Student: The target is an antibiotic biosynthesis monooxygenase from Streptomyces: MEFIQIIDYETTQPEAVQALGERFRKEQEGVPGGPSRVMWLHDRDNPDRYVTLLEFPSYEEAMANSGRPEVQEFAARMTELCSREPVFSNCDLRERMER

The starting nanobody, numbered sequentially, is: QVQLQESGGGLVQPGGSLRLSCAASGSTSIFAEMGWYRQVPGKERELVATILRTGTTNFADSARGRFTISRGNAKNTVYLQMNNLKPEDTAVYYCWSIPESNPWRGTWGQGTQVTVSS

Folding the sequences together gives this model.
Amino acid sequence: MEFIQIIDYETTQPEAVQALGERFRKEQEGVPGGPSRVMWLHDRDNPDRYVTLLEFPSYEEAMANSGRPEVQEFAARMTELCSREPVFSNCDLRERMER
Amino acid sequence: QVQLQESGGGLVQPGGSLRLSCAASGSTSIFAEMGWYRQVPGKERELVATILRTGTTNFADSARGRFTISRGNAKNTVYLQMNNLKPEDTAVYYCWSIPESNPWRGTWGQGTQVTVSS
């Protein structure tokens, strides 16, 4: 079942977050096992709050991805840029509708 | 904070077997992944085997066929059965875990030495 990992965090350094993400995505070009889609959202009502949505083919692929050493290194650097511990939501995709 | 405690390492002759065990303490977390990496001095840690809470396993090529991995979810334990050990398997073996509630917070054990020598 398709899986959505939702990462809810706060940062006062969004440009550093963006730069870190761009660098990581370049390093991961052609590497299998990463998310199939990534959306980066900024909360209009809380200026420091951001949400990243990661799509994976399954829960198993998402958790195996998180276990890769290079993803853990990226995660450590991201956590350093957060003003609080990120909050994770582990969701099965029940329905997708498109117009 | 999660603490991982390894046991079962030691000295064994080529062709022998060892069973490594690791228990997570200090938390009642659900662990999405547990597993084993190893490190030879002067080299980076390398994957040996991992197992997801769902039972899905992943093995390095060097371990496939000789090693098996299992976990006890109720006790947050992971086991590595190593058979037909070779001198090339000599390394420090580290337990590894990722909590499901924050997969960014992977944790390593202190390591247990495995030495395969006649």
């Amino acid at each position: 079942m398709e899986f959505i990992q939702i990462i809810d965090y706060e940062t006062t350094q969004p440009e550093a977050v963006q730069a870190l993400g761009e660098r990581f995505r370049k390093e991961q070009e052609g590497v299998p096992g990463g998310p199939s889609r990534v959306m980066w959202l900024h909360d209009r009502d809380n200026p420091d709050r951001y949400v990243t949505l990661l799509e994976f083919p399954s829960y198993e692929e998402a958790m195996a991805n998180s276990g890769r050493p290079e993803v853990q290194e990226f995660a450590a650097r991201m956590t350093e840029l957060c003003s609080r511990e990120p909050v994770f939501s582990n969701c099965d995709l029940r329905e997708r509708m498109e117009r | 904070q999660v603490q991982l405690q390894e046991s079962g390492g030691g000295l064994v002759q080529p062709g022998g077997s060892l069973r490594l065990s690791c228990a997570a303490s200090g938390s009642t977390s659900i662990f999405a992944e547990m597993g084993w990496y190893r490190q030879v001095p002067g080299k980076e840690r390398e994957l040996v085997a991992t197992i997801l809470r769902t039972g899905t396993t992943n093995f390095a090529d060097s371990a496939r066929g000789r090693f098996t991995i299992s976990r006890g979810n109720a006790k947050n334990t992971v086991y590595l059965q190593m058979n037909n050990l070779k001198p090339e398997d000599t390394a420090v073996y580290y337990c590894w875990s990722i909590p499901e509630s924050n997969p960014w917070r992977g944790t390593w054990g202190q390591g247990t030495q495995v030495t395969v020598s006649s």

All structures and effects of substitutions here are inferred from computer predictions rather than measured.

For the first trial, is E33A deleterious to binding of the target?

Tutor: Yes, it is predicted to be deleterious. The binder's Glu33, in CDR1, grazes target Met63, Ala64 and Gly67, while alanine makes no lasting contact and may be too small to reach. Binder Trp96 and Glu100 also stop packing against target Gln72 and Tyr59, respectively. The starting design remains the parent sequence.

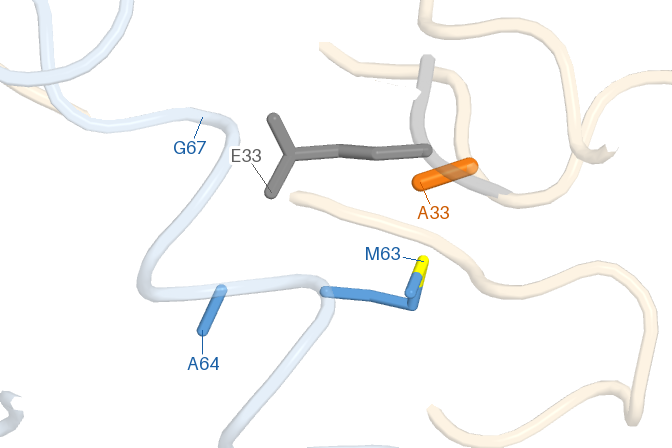
E33A beside target Met63, Ala64 and Gly67, with the old side chain gray, the new one orange and target residues blue. Dashes in these pictures mark polar contacts in a single prediction; the text counts only contacts that most of the models share.

Student: Is W104Y a neutral change as far as binding goes?

Tutor: No, it is modelled as detrimental. Trp104, in CDR3, nestles against target Ile7, Ala75, Met78, Pro86 and Phe88. Tyrosine keeps Ala75 and Phe88, but trades the rest for Ser66, Val71 and a hydrogen bond to Gln5. The broader tryptophan ring probably suits this nonpolar patch better.

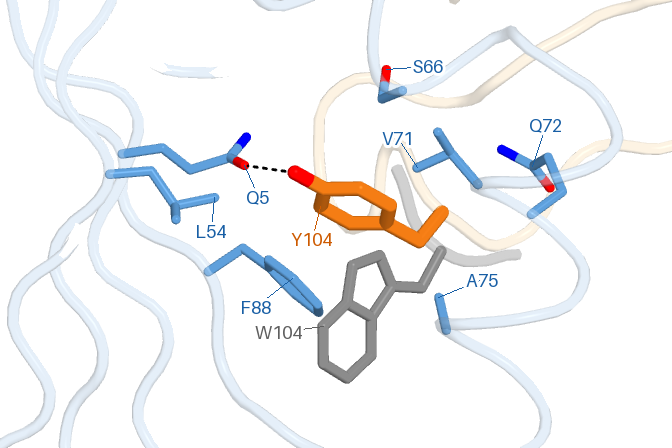
W104Y among target residues including Gln5, Ser66, Val71, Ala75 and Phe88.

Student: How does the variant with E33K and R105K compare with the parent sequence in affinity?

Tutor: It falls far short in the prediction. Lys105 preserves the CDR3 arginine's salt bridge to target Glu85, and Lys33 skims the same residues as glutamate did. The contacts don't explain the drop, and neither substitution can be singled out.

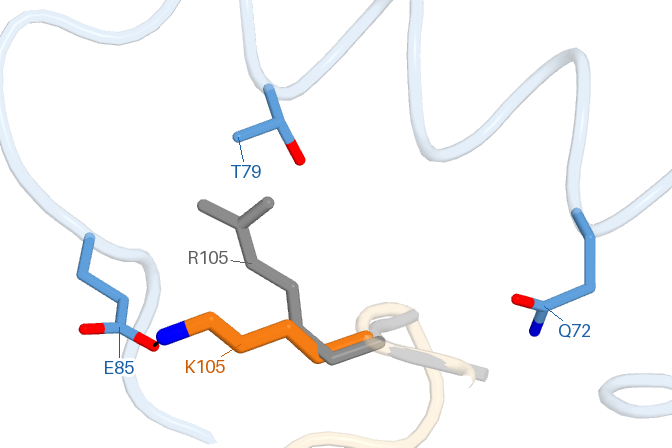
R105K with target Gln72, Thr79 and Glu85.

Student: Should I expect E33P with E100K to boost binding?

Tutor: No, expect a steep decline. Pro33 rests on target Met63, but in CDR3, Lys100 loses glutamate's hydrogen bond and packing with target Tyr59, keeping only the backbone bond to Asn90. Binder Thr54 also leaves Tyr59, and Pro103 leaves Met63. Either the lost bond or proline's backbone constraint could be responsible.

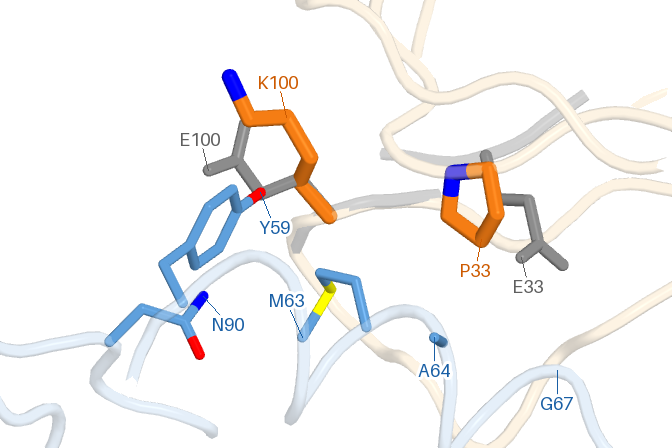
E100K and E33P with target Tyr59, Met63, Ala64, Gly67 and Asn90.

Student: Does E100S with R105Q improve binding, or is it a liability?

Tutor: The pair is a predicted liability. Ser100 retains the hydrogen bonds to target Tyr59 and Asn90 but no longer packs on the tyrosine. Gln105 reduces the salt bridge with target Glu85 to a hydrogen bond. Either loss may matter.

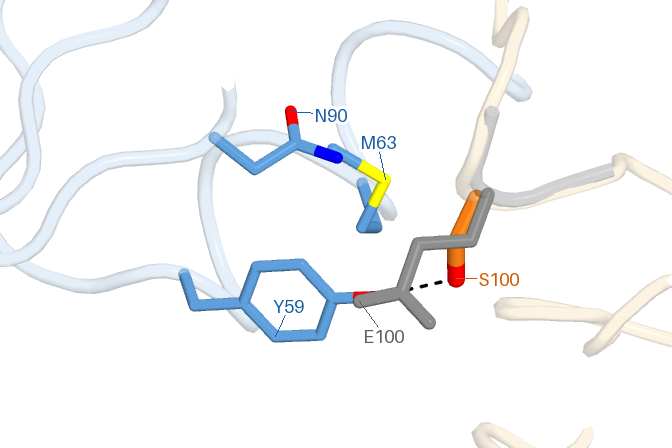
E100S with target Tyr59, Met63 and Asn90.

Student: Does L52D confer improved recognition of the target?

Tutor: No, predicted recognition worsens greatly. Leu52, in CDR2, lies against target Glu60. Aspartate puts a negative charge beside that glutamate, so repulsion probably compounds the loss of nonpolar packing. Binder Thr54 also comes away from target Tyr59.

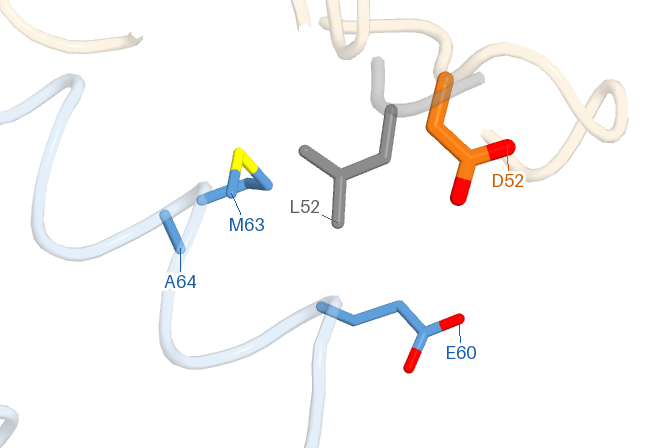
L52D facing target Glu60, Met63 and Ala64.

Student: Is G106A deleterious to binding?

Tutor: Yes, according to the prediction. The backbone of Gly106, in CDR3, hydrogen-bonds to target Gln72. Alanine merely brushes that residue, and binder Trp96 stops packing on it. The methyl group seems to cost a bond while offering little in return.

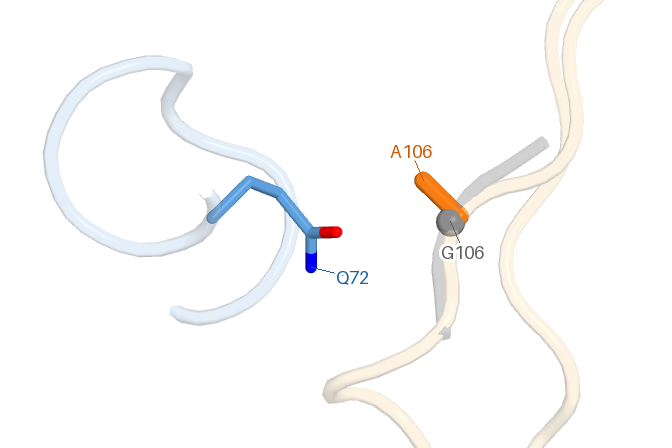
G106A next to target Gln72.

Student: Is R53N with R105H a neutral change?

Tutor: Yes, it is computed to be about neutral. In CDR2, Asn53 hydrogen-bonds to target Tyr59, which arginine hardly reached. His105 gives up the salt bridge to target Glu85 and only grazes Gln72. A gain may offset a loss, or both may be minor. The parent sequence stays unchanged.

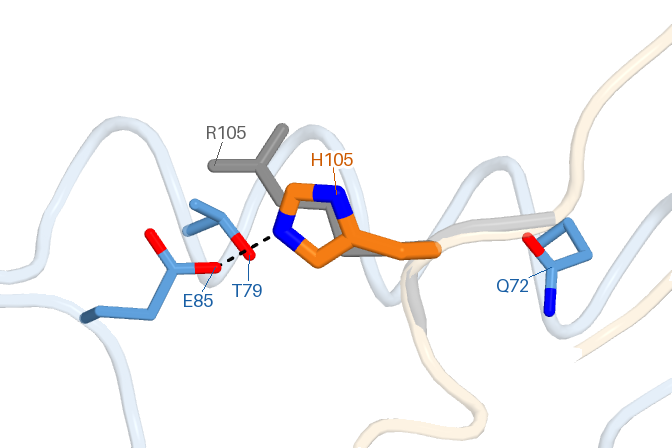
R105H with target Gln72, Thr79 and Glu85.

Student: How does G106Y compare with the parent sequence?

Tutor: Its predicted affinity falls short. Tyrosine packs on target Gln72, but the backbone bonds to that residue from binder positions 106 and 103 disappear. Binder Thr54 and Thr56 gain hydrogen bonds to target Glu60, while Thr54 leaves Tyr59 and Pro103 leaves Met63. The bulky ring may displace the loop.

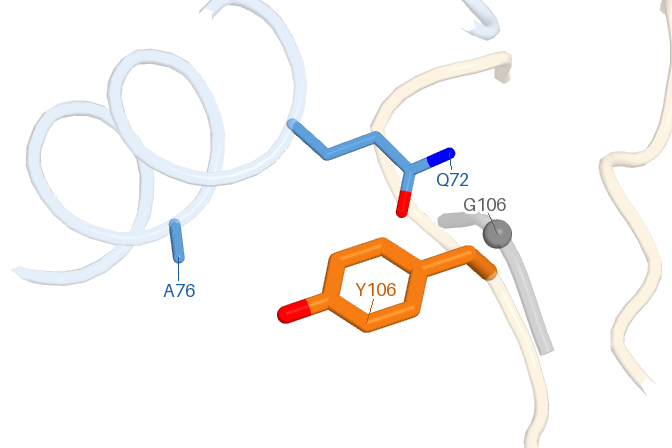
G106Y near target Gln72 and Ala76.

Student: Should I expect T54F to boost binding?

Tutor: No, expect essentially no change. Threonine and phenylalanine both pack against target Tyr59 from this CDR2 position. The larger ring finds no new partner, so it is not kept.

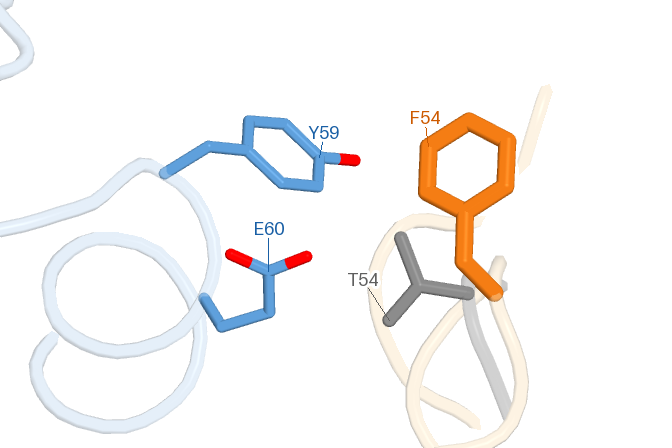
T54F beside target Tyr59 and Glu60.

Student: Does P99T improve binding, or is it a liability?

Tutor: It improves predicted binding and enters the parent sequence. Neither residue at this CDR3 position holds a contact with the target, so the effect is presumably indirect, perhaps from freeing the backbone. Binder Thr54 and Thr56 now hydrogen-bond to target Glu60, while Thr54 leaves Tyr59 and Pro103 leaves Met63. Those shifts also accompany G106Y, but here the backbone bonds to target Gln72 survive.

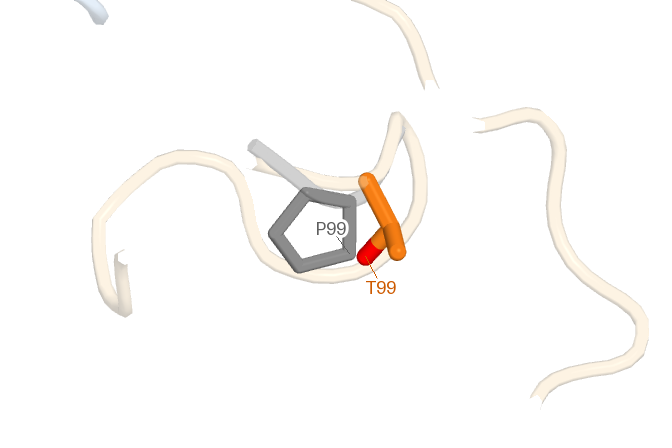
P99T, with no target residue close enough to be drawn.

Student: Does L52I confer improved recognition?

Tutor: No, modelled recognition worsens. In the new parent sequence, Leu52 packs on target Glu60, Met63 and Ala64. Isoleucine misses Met63, and although binder Thr54 gains packing on Glu60, Thr56 loses its hydrogen bond there. Shape appears to matter as well as hydrophobicity.

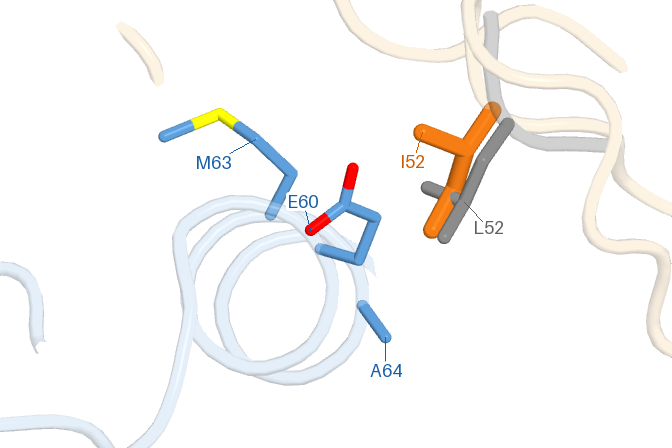
L52I against target Glu60, Met63 and Ala64.

Student: Is T56R with G106Q deleterious to binding?

Tutor: No, it is predicted to be advantageous, and both are carried forward. In CDR2, Arg56 replaces threonine's hydrogen bond to target Glu60 with salt bridges to Glu60 and Glu61, a natural match for this acidic helix. Gln106 packs on target Gln72 in place of glycine's backbone bond, while binder Trp96 loses its contact there. Framework Leu47 takes over from Tyr37 against target Pro69. The salt bridges are a plausible cause, but neither substitution is tested alone.

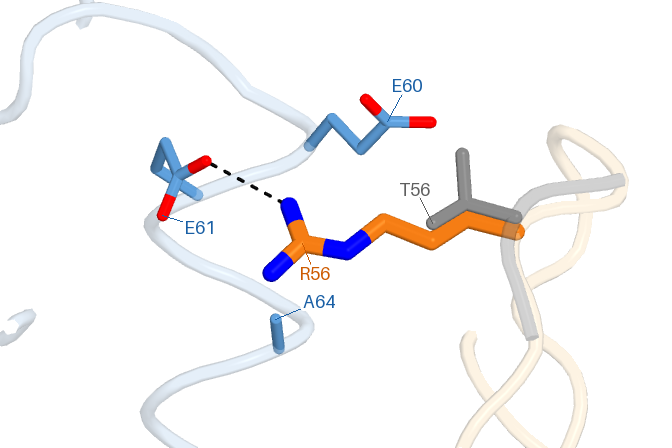
T56R with target Glu60, Glu61 and Ala64.

Student: Is T54S with W104G a neutral change?

Tutor: Yes, roughly neutral in the prediction, and it is not kept. Ser54 loses threonine's hydrogen bond and packing with target Glu60, and Gly104 abandons nearly all of tryptophan's nonpolar contacts. Binder Pro103 regains target Met63 and Gln106 gains a backbone bond to Gln72, but the contacts don't really explain why so much loss is tolerated.

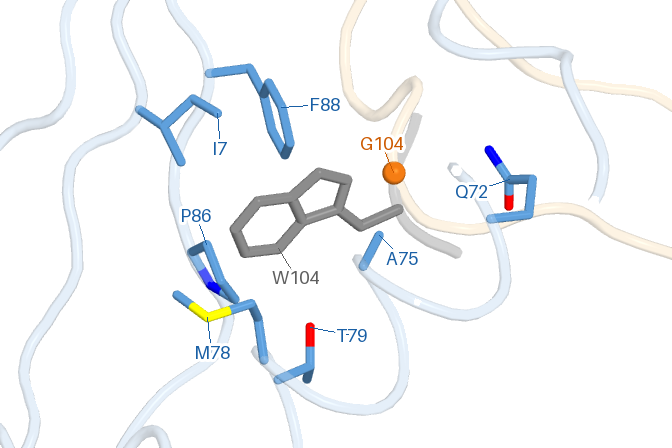
W104G amid target residues including Ile7, Ala75, Met78, Pro86 and Phe88.

Student: How does L52R with P103M compare with the parent sequence?

Tutor: Its computed affinity is far lower. Arg52 forms a salt bridge with target Glu60 but loses Met63, and binder Arg56 loses its bridge to Glu61. Met103 keeps proline's contacts and adds target Met63, yet binder Ala32 and Leu47 come away from Met63 and Pro69. Crowded positive charges or a less rigid CDR3 could outweigh the new contacts.

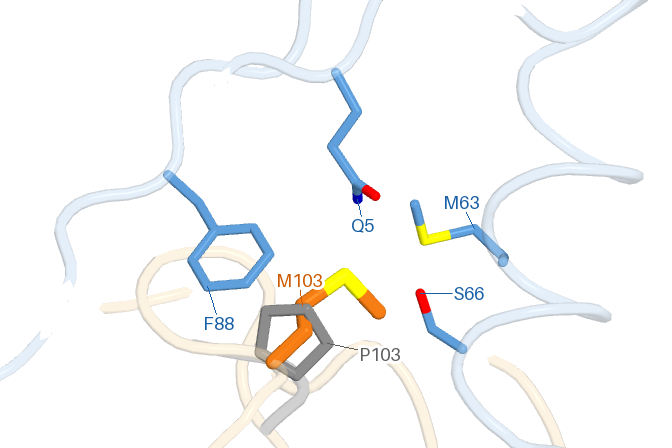
P103M with target Gln5, Met63, Ser66 and Phe88.

Student: Should I expect E33Y to boost binding?

Tutor: No, expect a large decline. Tyrosine packs on target Met63, Ala64 and Gly67, which glutamate only skims, but binder Leu47 loses target Pro69 and Pro103 loses Ser66. The ring may be too large, wedging the surfaces apart.

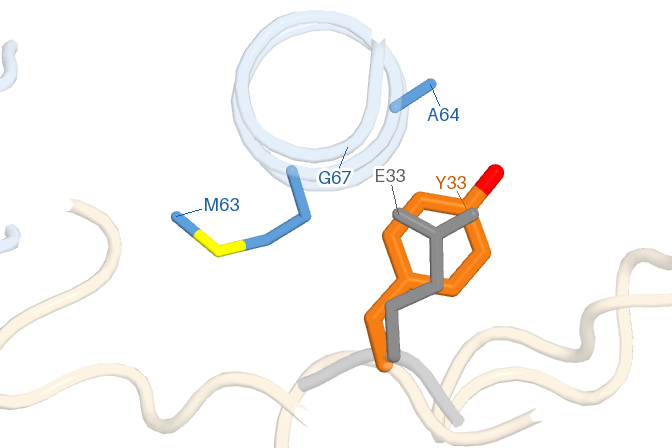
E33Y against target Met63, Ala64 and Gly67.

Student: Does E33V improve binding, or is it a liability?

Tutor: It improves modelled binding and joins the parent sequence. Valine turns glutamate's glancing contact into packing on target Met63 and Gly67. Binder Trp96 regains target Gln72, though Pro103 loses Ser66. Valine plausibly fills a small nonpolar space that alanine leaves empty and tyrosine overfills.

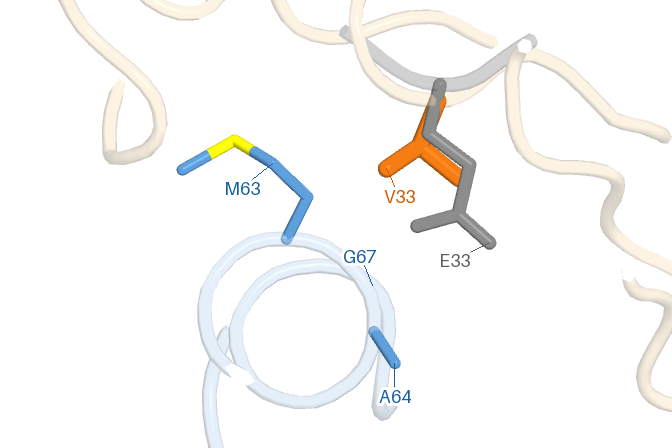
E33V beside target Met63, Ala64 and Gly67.

Student: Does E100L confer improved recognition?

Tutor: No, predicted recognition worsens sharply. Leucine packs on target Tyr59 and Asn90 and keeps the backbone bond to Asn90, but its side chain cannot hydrogen-bond to the tyrosine. Binder Val33 also loses target Met63. Nonpolar contact seems a poor replacement for glutamate's combination of bonding and packing.

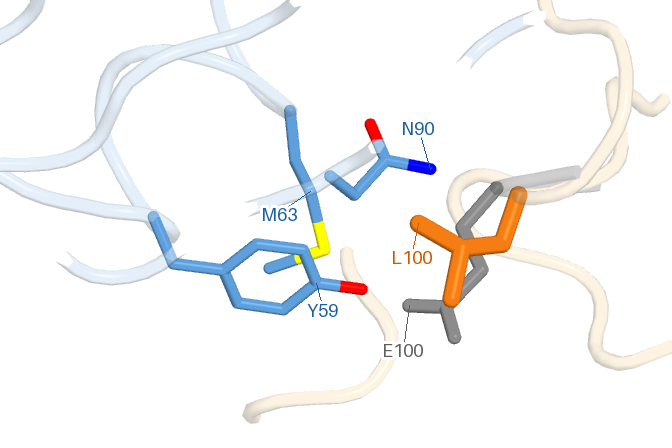
E100L with target Tyr59, Met63 and Asn90.

Student: Which design is best overall?

Tutor: The one carrying E33V, T56R, P99T and G106Q. It has a confidently modelled interface and is predicted to bind far better than the starting nanobody.

Its sequence is: QVQLQESGGGLVQPGGSLRLSCAASGSTSIFAVMGWYRQVPGKERELVATILRTGRTNFADSARGRFTISRGNAKNTVYLQMNNLKPEDTAVYYCWSITESNPWRQTWGQGTQVTVSS

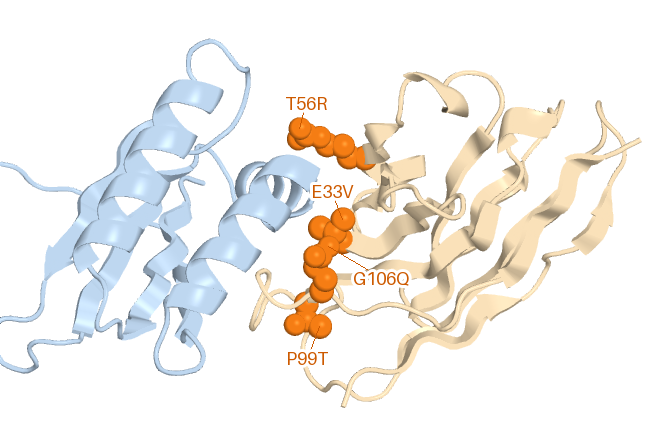
The final complex, with the target pale blue, the binder pale orange and side chains that differ from the start as orange spheres.

Student: What does this target want from a binder?

Tutor: Along the target's helical face, the predictions favor compact nonpolar packing: binder Val33 against Met63 and Gly67, and Leu52 against Glu60 and Ala64. The acidic Glu60 and Glu61 appear to welcome a positive charge at binder position 56, though Arg56 arrives together with Gln106 and shares the credit.

In CDR3, they favor Glu100, which both hydrogen-bonds to and packs on target Tyr59, and threonine over proline at 99. Binder Pro103 and Gln106 hold target Gln72. Trp104 covers the nonpolar patch around target Phe88 and Arg105 pairs with Glu85, but each can be replaced in a double substitution at little predicted cost, so neither is shown to be essential.

The predictions argue against alanine or tyrosine at binder positions 33 and 106, aspartate or isoleucine at 52, leucine at 100 and tyrosine at 104. Extra contacts alone are a poor guide here: a side chain should fit its space without dislodging the rest of the interface.